The starting design is a 124-residue nanobody, modelled against the ubiquitin-like modifier HUB1 from Sordariales. It sits over a helix of the target, which it covers with all three CDR loops and part of its framework. Every complex described here is a computer model, and every binding outcome is a prediction drawn from those models, never a measurement.

Target sequence: MIIVTVNDRLGTKAQIPALPSDTIKQFKVMVAMKIGREPHEILLKRQGERPFKDILTLSEYGISNGVQIDLEVDAGD

Starting binder: QVQLQESGGGLVQAGGSLRLSCAASGRTLITLAMGWFRQAPGKEREFVATVNWGSGGTVYADFVKGRFTLSRDNAKNMVYLQMNSLKPEDTAVYYCGAIATRDPDDLGSAYYYWGQGTQVTVSS

The predicted pose of the binder on its target:
């Protein structure tokens, strides 16, 4: 199990326990549950990069314990 | 649409236990995750626990470690929160939450649904 930190533009951080084998899809559902948002309202990415693809895994993006990734929330979708 | 009904709240002495239940009902929606939040008076709503409906993986807030256990019954579309070693600071309204979709292949159709809440009061 790893702990991944998601950080929004307002400086709010959420720590999400996950498995390296979890898909981005599964991880987004868990993030959405924790922050009280709908999955389609969130995007996960590294700064300056395109959003992560849902079908790939955390390990495929090199996301390991203690990694911080960017969370974008779009309530107007 | 999904309707969530919480039950199991009440008054308990510190060190005691309660078991919360949440039933999801509604036609044609597929549950992706279910879980619990809580809100004490004058505080922001805070995450307690969630389970991914597909994988069975669970996530707990740090304050919960070792005291609460989340479990599910997929056939009944129910989730349970077993709360042990309760403390006065656990006093709050506990809300069931769920993410459900019409199309499990399209996260764009997945939405968050909330219950009405159940009061848990832990006396010292």
């Amino acid at each position: 199990m790893i702990i991944v930190t998601v950080n929004d533009r307002l400086g709010t951080k959420a720590q999400i326990p996950a498995l390296p084998s979890d898909t981005i899809k599964q991880f987004k559902v868990m993030v959405a549950m924790k922050i009280g948002r709908e999955p389609h309202e969130i995007l996960l990415k590294r700064q300056g990069e395109r959003p992560f693809k849902d079908i790939l895994t955390l390990s495929e993006y090199g996301i390991s314990n203690g990694v911080q990734i960017d969370l974008e929330v779009d309530a107007g979708d | 649409q999904v309707q969530l009904q919480e039950s199991g709240g009440g008054l308990v002495q510190a060190g005691g236990s309660l078991r919360l239940s949440c039933a999801a009902s509604g036609r044609t929606l597929i549950t992706l995750a279910m879980g619990w939040f809580r809100q004490a008076p004058g505080k922001e709503r805070e995450f307690v626990a969630t389970v991914n409906w597909g994988s069975g993986g669970t996530v707990y807030a740090d304050f919960v470690k070792g005291r609460f256990t989340l479990s599910r019954d997929n056939a009944k579309n129910m989730v349970y929160l077993q709360m042990n070693s309760l403390k006065p600071e656990d006093t709050a309204v506990y809300y069931c939450g769920a993410i459900a979709t019409r199309d499990p292949d399209d996260l764009g159709s997945a939405y968050y649904y909330w219950g009405q809440g159940t009061q848990v009061t832990v006396s010292s």

Residues are numbered sequentially along each chain, with no antibody scheme. The binder's Ala33, Phe37, Thr50, Ile99 and Tyr112 gather around the target's Met33, while CDR2 lies against the target's Met30 and Pro17, and CDR3 reaches its Lys25, Glu38 and Pro39. All changes are to the binder, and each mutant is compared with the parent sequence, meaning the best design so far.

The first mutant has aspartate in place of Ala33, which rests on the target's Met33 from CDR1, and serine in place of Leu107, which lies on its Lys25 and Pro39 from CDR3. If built, would it beat the parent sequence?

Result: Probably not; it is predicted to fall far short. No reliable binding arrangement emerges. Burying a charge beside methionine may be costly, though either change could be responsible.

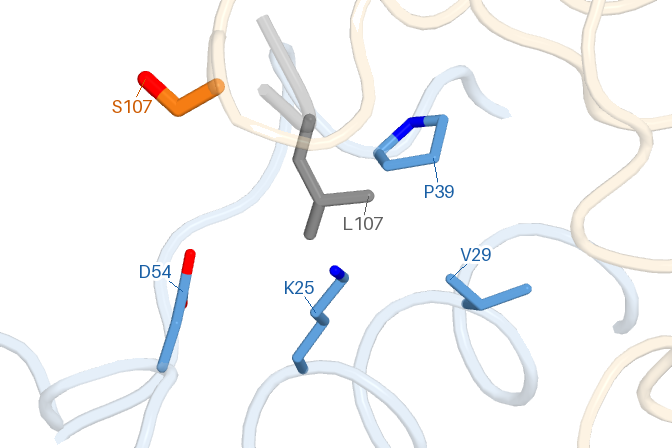
Serine in place of Leu107, overlaid on the parent pose near the target's Lys25, Pro39 and Asp54, with the old side chain gray, the new one orange and target residues blue. Here and below, any dashes link polar atoms that lie close in one sampled model; the text follows the consensus of the predictions, so the two can differ.

Gly35 in CDR1 and Gly97 in CDR3 both just graze the target's Met33. Does lysine in place of Gly35, with tyrosine in place of Gly97, give the target a stronger partner?

Result: No, a much weaker one is predicted. The model cannot place this mutant with confidence. Two long side chains may be too much for spaces that held only glycine.

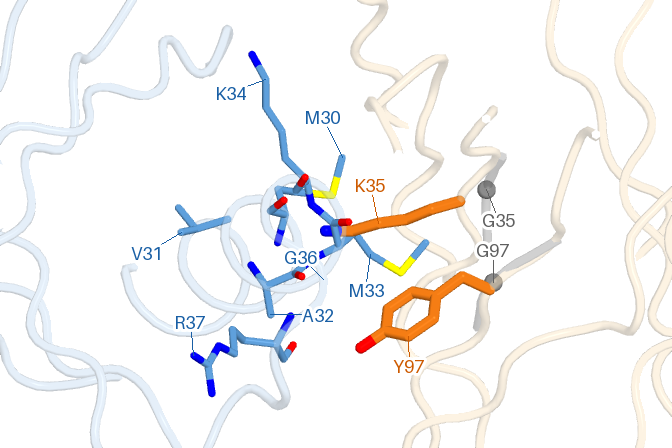
Lysine in place of Gly35 and tyrosine in place of Gly97, overlaid on the parent pose around the target's Met30, Met33 and Lys34.

With only tryptophan in place of Gly35, at the edge of the target's Met33, does the binder gain or lose affinity?

Result: It loses a great deal of predicted affinity. The docking is again uncertain, and this time position 35 alone is responsible. A large ring probably has no room there.

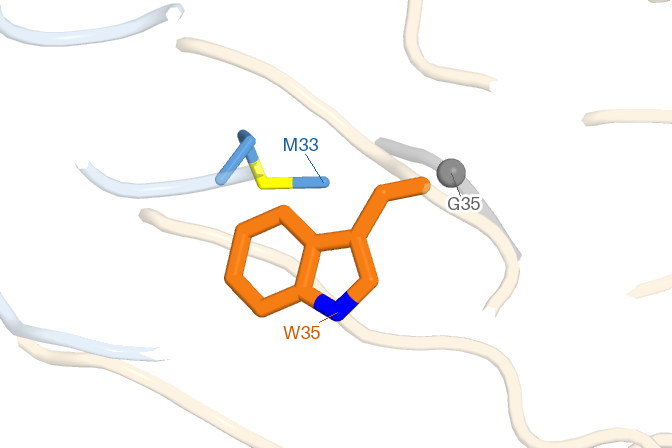
Tryptophan in place of Gly35, overlaid on the parent pose beside the target's Met33.

Val51 in CDR2 brushes the target's Met30, and Tyr111 in CDR3 leans on its Glu38. Might aspartate in place of Val51, with phenylalanine in place of Tyr111, bind more poorly, or more tightly?

Result: Poorer binding is expected. There is no dependable complex to inspect. Aspartate could unsettle the base of CDR2, but its effect cannot be separated from the loss of tyrosine's hydroxyl.

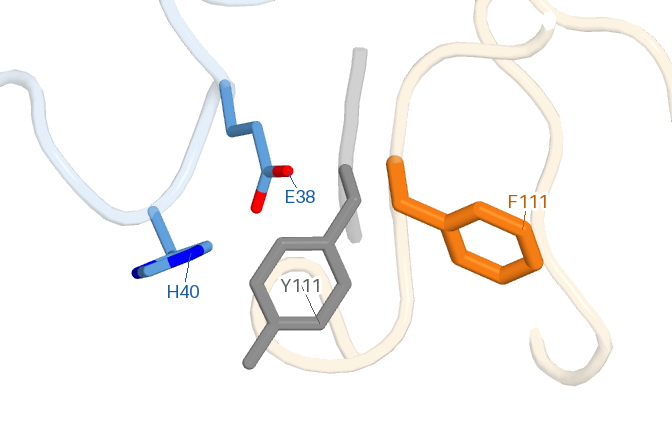
Phenylalanine in place of Tyr111, near the target's Glu38 and His40.

The next mutant puts lysine in place of Gly57, a CDR2 residue just within reach of the target's Met30, and arginine in place of Tyr111, the neighbor of its Glu38. Does this strengthen, weaken or preserve binding?

Result: It roughly preserves it, by this estimate. Lys57 meets the target's Ala18 and forms a salt bridge with its Asp22, while the binder's Arg111 and Tyr112 both touch Glu38. An exposed salt bridge often earns little, since water already satisfies both charges.

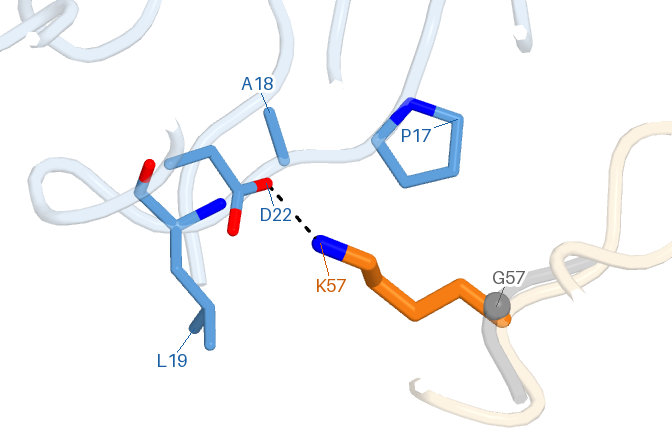
Lysine in place of Gly57, with the parent overlaid on the new pose, near the target's Pro17, Ala18 and Asp22.

Ala33 sits directly against the target's Met33. Would a mutant with leucine in place of Ala33 outdo the parent sequence?

Result: Probably not; the prediction puts it far behind. It finds no convincing position on the target. Leucine suits methionine chemically, so size is the likelier problem.

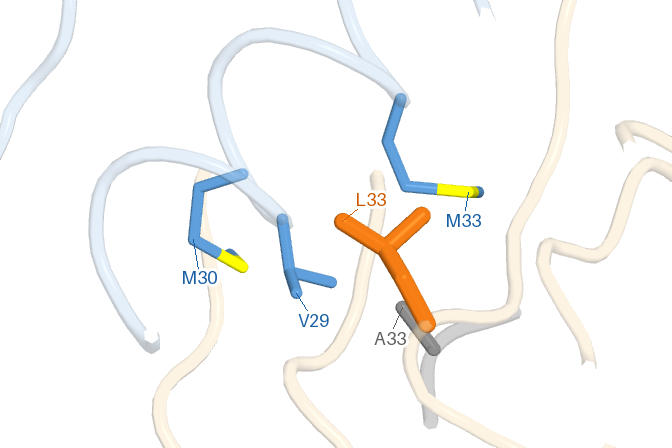
Leucine in place of Ala33, overlaid on the parent pose by the target's Val29, Met30 and Met33.

Tyr112 in CDR3 hydrogen-bonds to the backbone of the target's Met33 and lies against that residue, Gly36 and Arg37. Does isoleucine in place of Tyr112 make a stronger partner?

Result: Yes, a stronger one is predicted, and it becomes the parent sequence. Ile112 gives up the hydrogen bond and rests on the target's Gly36 and Glu38, while the binder's Phe37 also reaches Gly36. Removing the ring may let this stretch of the target settle closer.

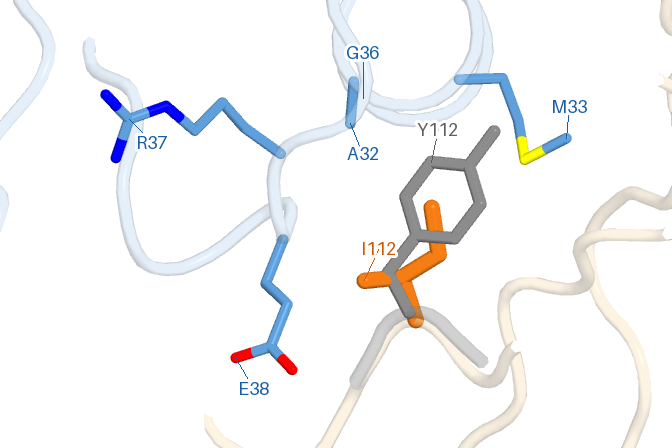
Isoleucine in place of Tyr112, along the target's Met33, Gly36, Arg37 and Glu38.

Ile99 in CDR3 now touches the target's Val29, Ala32, Met33 and Pro39, and Ile112 its Gly36 and Glu38. With phenylalanine in place of Ile99 and leucine in place of Ile112, is affinity gained or lost?

Result: Much is lost, according to the prediction. The modelled binder has no clear seat. A ring could crowd the snug site around position 99, although the leucine may contribute.

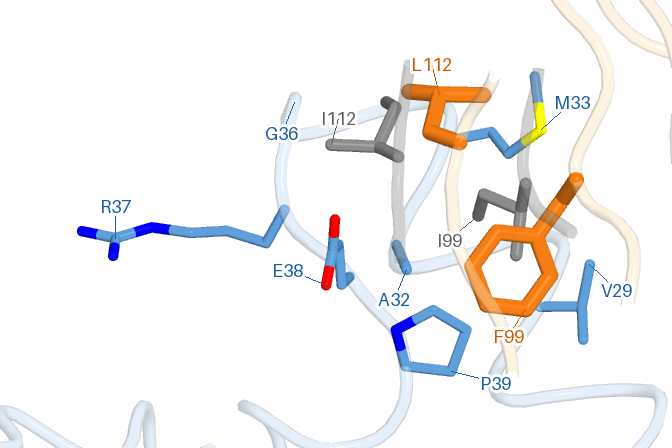
Phenylalanine in place of Ile99 and leucine in place of Ile112, among the target's Val29, Met33, Glu38 and Pro39.

Asn52 in CDR2 contacts the target's Met30, and Leu107 spans its Lys25, Lys28 and Pro39. Should we expect poorer or better binding from tyrosine in place of Asn52 and arginine in place of Leu107?

Result: Far poorer binding is expected. No trustworthy pose is found. Arginine would bring positive charge toward two lysines, and tyrosine would add bulk against the helix; either might do the damage.

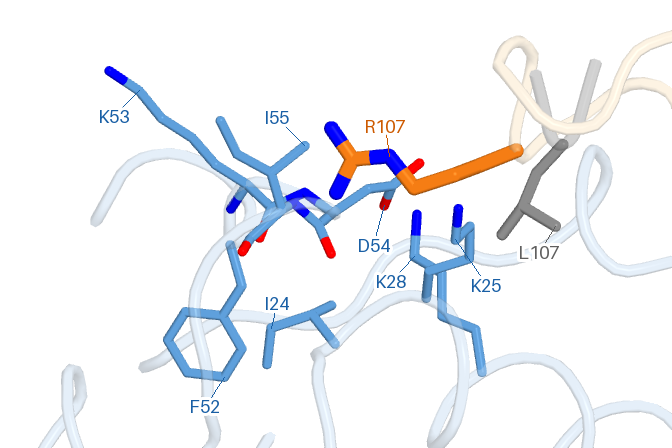
Arginine in place of Leu107, overlaid on the parent pose near the target's Lys25, Lys28 and Asp54.

What is the best estimate for valine in place of Ala33, against the target's Met33: stronger, weaker or similar binding?

Result: Much weaker, by this estimate. The complex cannot be modelled confidently. Aspartate, leucine and valine are all larger than alanine, which suggests that this spot is already full.

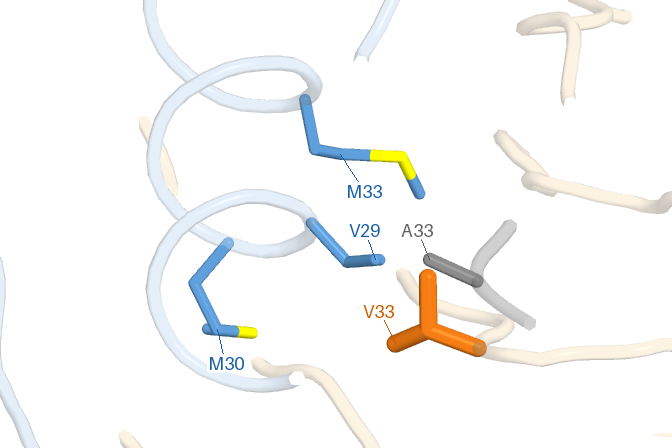
Valine in place of Ala33, beside the target's Val29, Met30 and Met33.

Leu107 still covers the target's Lys25, Lys28 and Pro39. Would threonine in place of Leu107 beat the parent sequence?

Result: Probably not; they are predicted to be about even, and leucine stays. Thr107 trades those contacts for the target's Asp54, and the binder's Val59 picks up its Ile16. Leucine thus looks replaceable, hinting that the aspartate was the greater problem in the first mutant.

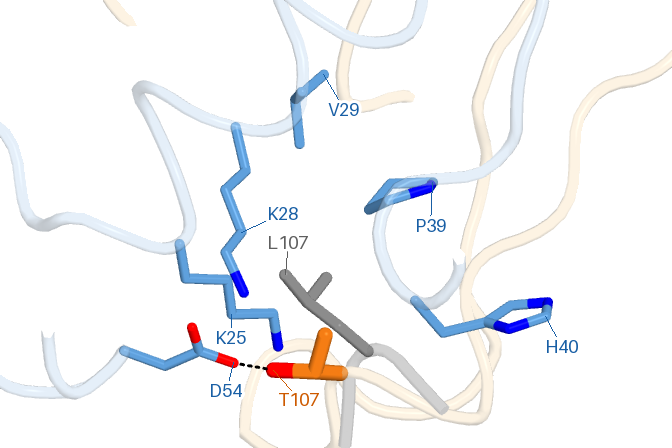
Threonine in place of Leu107, near the target's Lys25, Lys28, Pro39 and Asp54.

Gly57 skims the target's Met30, and Gly108 in CDR3 skims its His40. Does threonine in place of Gly57, with serine in place of Gly108, offer a stronger partner?

Result: Yes, a stronger partner is predicted, and both changes join the parent sequence. Thr57 rests on the target's Pro17, while Ser108 remains only in light contact with His40. The binder's Asn52 and Leu32 backbone gain hydrogen bonds to the target's Gln26, though Thr50 leaves Met30. Replacing flexible glycines may steady the loops, but neither change can take sole credit.

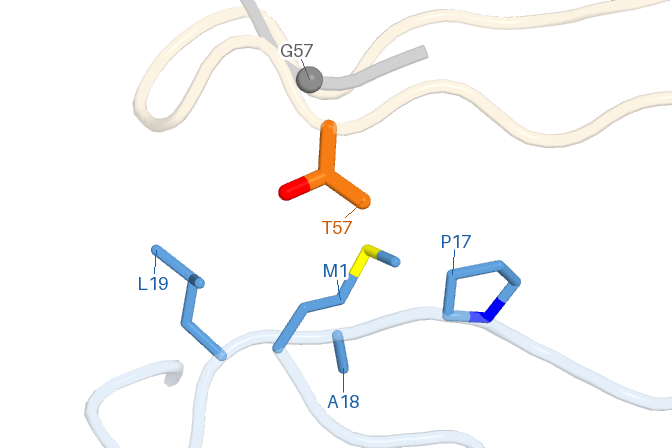
Threonine in place of Gly57, near the target's Pro17, Ala18 and Leu19.

Tyr111 lies against the target's Glu38. Does arginine in place of Tyr111, now on its own, gain or lose affinity?

Result: Neither; predicted affinity is about the same, and tyrosine stays. Arg111 touches Glu38 without forming a salt bridge. The binder's Thr50 regains the target's Met30, but the hydrogen bonds to Gln26 disappear. Opposite charges evidently need more than proximity to help.

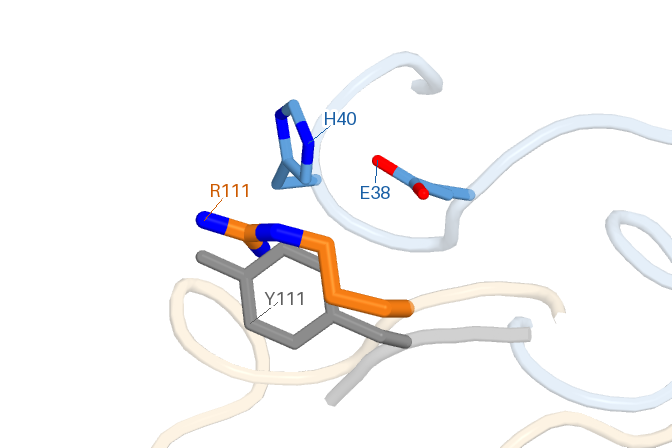
Arginine in place of Tyr111, near the target's Glu38 and His40.

Ile99 nestles among the target's Val29, Ala32, Met33 and Pro39, with Leu107 on its Lys25, Lys28 and Pro39. Might glutamine in place of Ile99 and glutamate in place of Leu107 bind worse, or better?

Result: Worse binding is expected. Gln99 hydrogen-bonds to the backbone of the target's Arg37 but loses Ala32, and Glu107 touches Lys25 while coming close to the like-charged Asp54. A polar group in a greasy site and charge repulsion could each outweigh the small gains elsewhere.

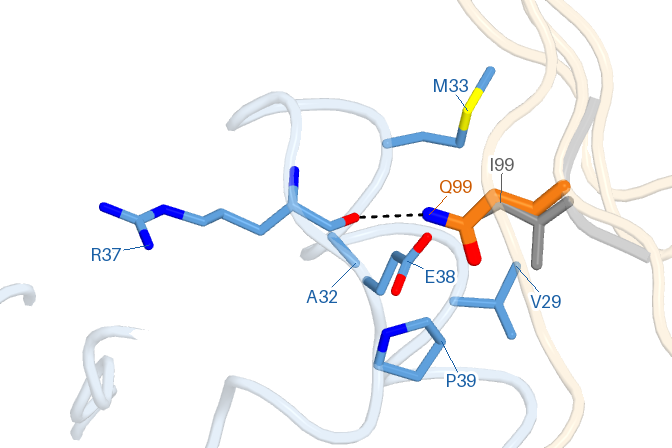
Glutamine in place of Ile99, among the target's Val29, Ala32, Met33, Arg37 and Pro39.

Ser55 in CDR2 lightly touches the target's Leu19 and Asp22, as Gly97 does its Met33. Does methionine in place of Ser55, with valine in place of Gly97, strengthen, weaken or preserve binding?

Result: It weakens it, by this estimate. Met55 settles on the target's Leu19 and Val97 on its Met33, yet the binder's Leu32 and Asn52 lose their hold on Gln26. The added bulk may shift the binder, although the previous arginine mutant at 111 lost those same bonds at no predicted cost.

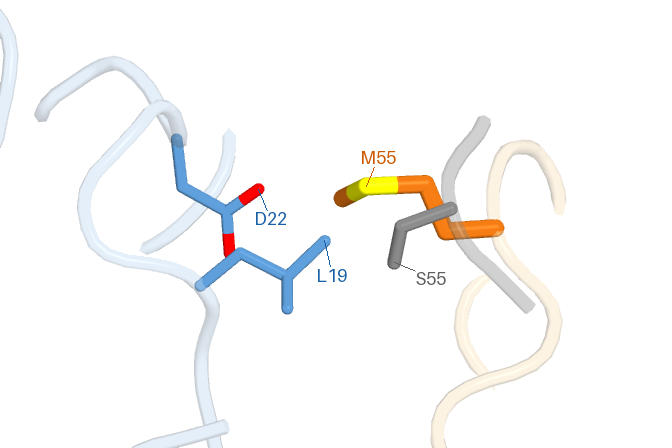
Methionine in place of Ser55, beside the target's Leu19 and Asp22.

Gly35 remains at the fringe of the target's Met33. Would valine in place of Gly35 beat the parent sequence?

Result: Probably not; it is predicted to trail by a wide margin. The model settles on no credible complex. Even a modest branched side chain seems too large here.

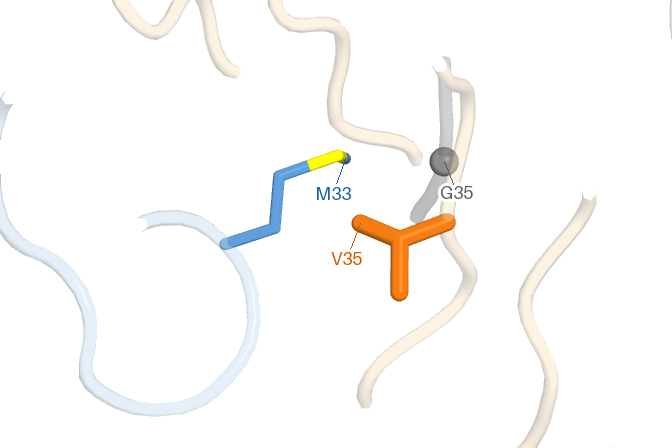
Valine in place of Gly35, beside the target's Met33.

Ile112 now lies against the target's Glu38 and shares a backbone hydrogen bond with it. Does arginine in place of Ile112 give the target a stronger partner?

Result: Yes, a stronger one is predicted, and it becomes the parent sequence. Arg112 keeps that bond, stretches along the target's Gly36, Arg37 and Glu38, and adds a hydrogen bond to the Gly36 backbone. A flexible chain with a hydrogen-donating tip probably suits the exposed carbonyls just past the helix.

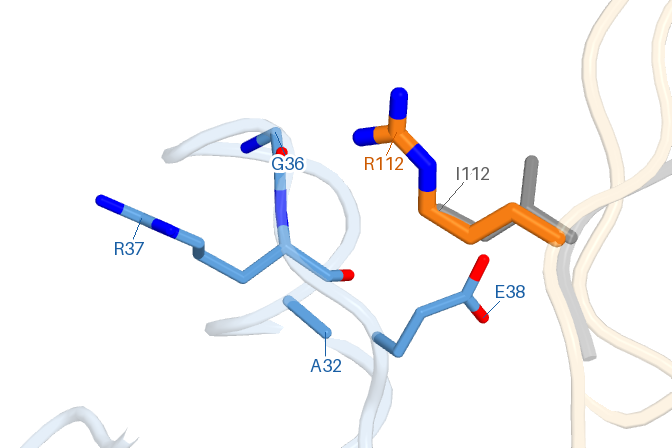
Arginine in place of Ile112, along the target's Gly36, Arg37 and Glu38.

Gly35 grazes the target's Met33, and Tyr111 now only brushes its Glu38 and His40. With serine in place of Gly35 and phenylalanine in place of Tyr111, does affinity rise or fall?

Result: Predicted affinity falls sharply, even though the binder's Arg112 gains a salt bridge with Glu38. Ser35 presses on the target's Met33, the binder's Ala33 loses that contact, and Ile99 leaves the target's Ala32. Phe111 stays peripheral. Crowding at 35 would fit the earlier mutants, but the phenylalanine is never tested alone.

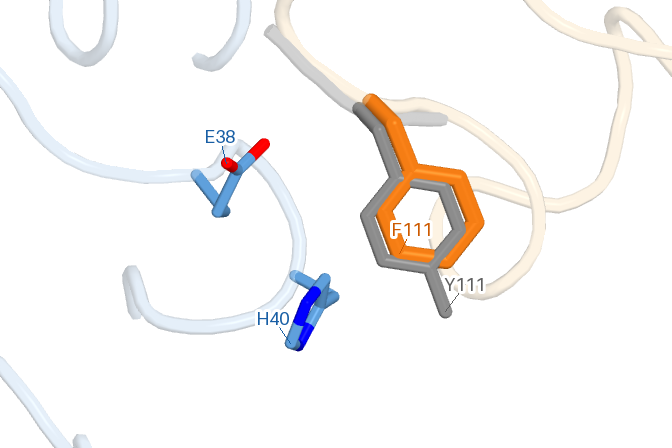
Phenylalanine in place of Tyr111, beside the target's Glu38 and His40.

Leu107 rests on the target's Lys25, Lys28 and Pro39. Might tryptophan in place of Leu107 be expected to bind more poorly, or more strongly?

Result: Poorer binding is expected. Trp107 keeps all those neighbors and adds a hydrogen bond to the target's Asp54, so the contacts do not explain the loss.

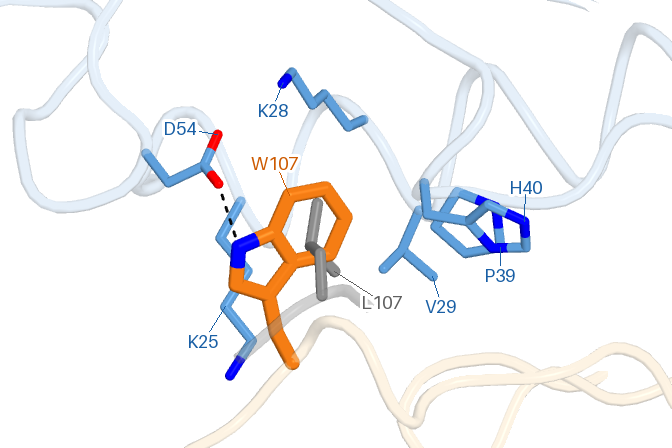
Tryptophan in place of Leu107, near the target's Lys25, Lys28, Pro39 and Asp54.

The best design overall has threonine in place of Gly57, serine in place of Gly108 and arginine in place of Tyr112. It is predicted to bind far better than the starting design, with a confidently modelled interface.

Final binder: QVQLQESGGGLVQAGGSLRLSCAASGRTLITLAMGWFRQAPGKEREFVATVNWGSGTTVYADFVKGRFTLSRDNAKNMVYLQMNSLKPEDTAVYYCGAIATRDPDDLSSAYRYWGQGTQVTVSS

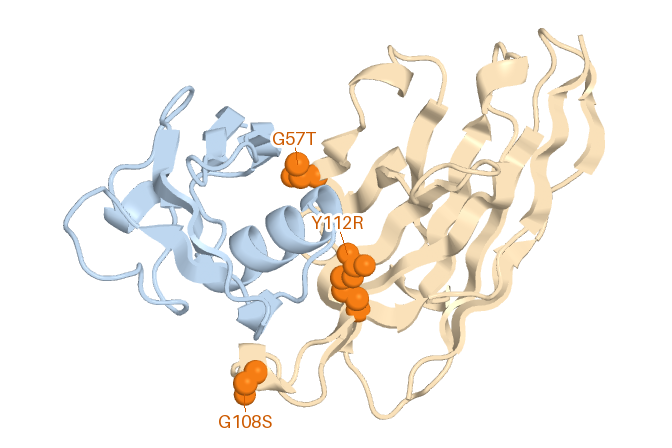
The whole final complex, with the target pale blue, the binder pale orange and the side chains that differ from the start as orange spheres.

The predictions favor a close, mostly nonpolar fit around the target's Met33, supplied by the binder's Ala33, Phe37, Phe47, Thr50 and Ile99, with Ile99 also covering the target's Val29, Ala32 and Pro39. They favor keeping alanine at 33 and glycine at 35, where every larger residue tried comes with a large predicted loss. Gly97 and Ile99 also look worth keeping, though they are only changed alongside other positions.

Around that core, the models favor arginine at binder position 112, hydrogen-bonding to the target's backbone at Gly36 and Glu38, and the pairing of Thr57, on the target's Pro17, with Ser108. The binder's Asn52 and Leu32 backbone meet the target's Gln26, and its Pro104 backbone meets Lys25. Position 107 accepts leucine or threonine, while tryptophan and the mutants carrying a charge there fare worse, and position 111 accepts tyrosine or arginine. Above all, the predictions argue against adding bulk near the target's Met33, and against assuming that an extra contact or salt bridge will improve binding.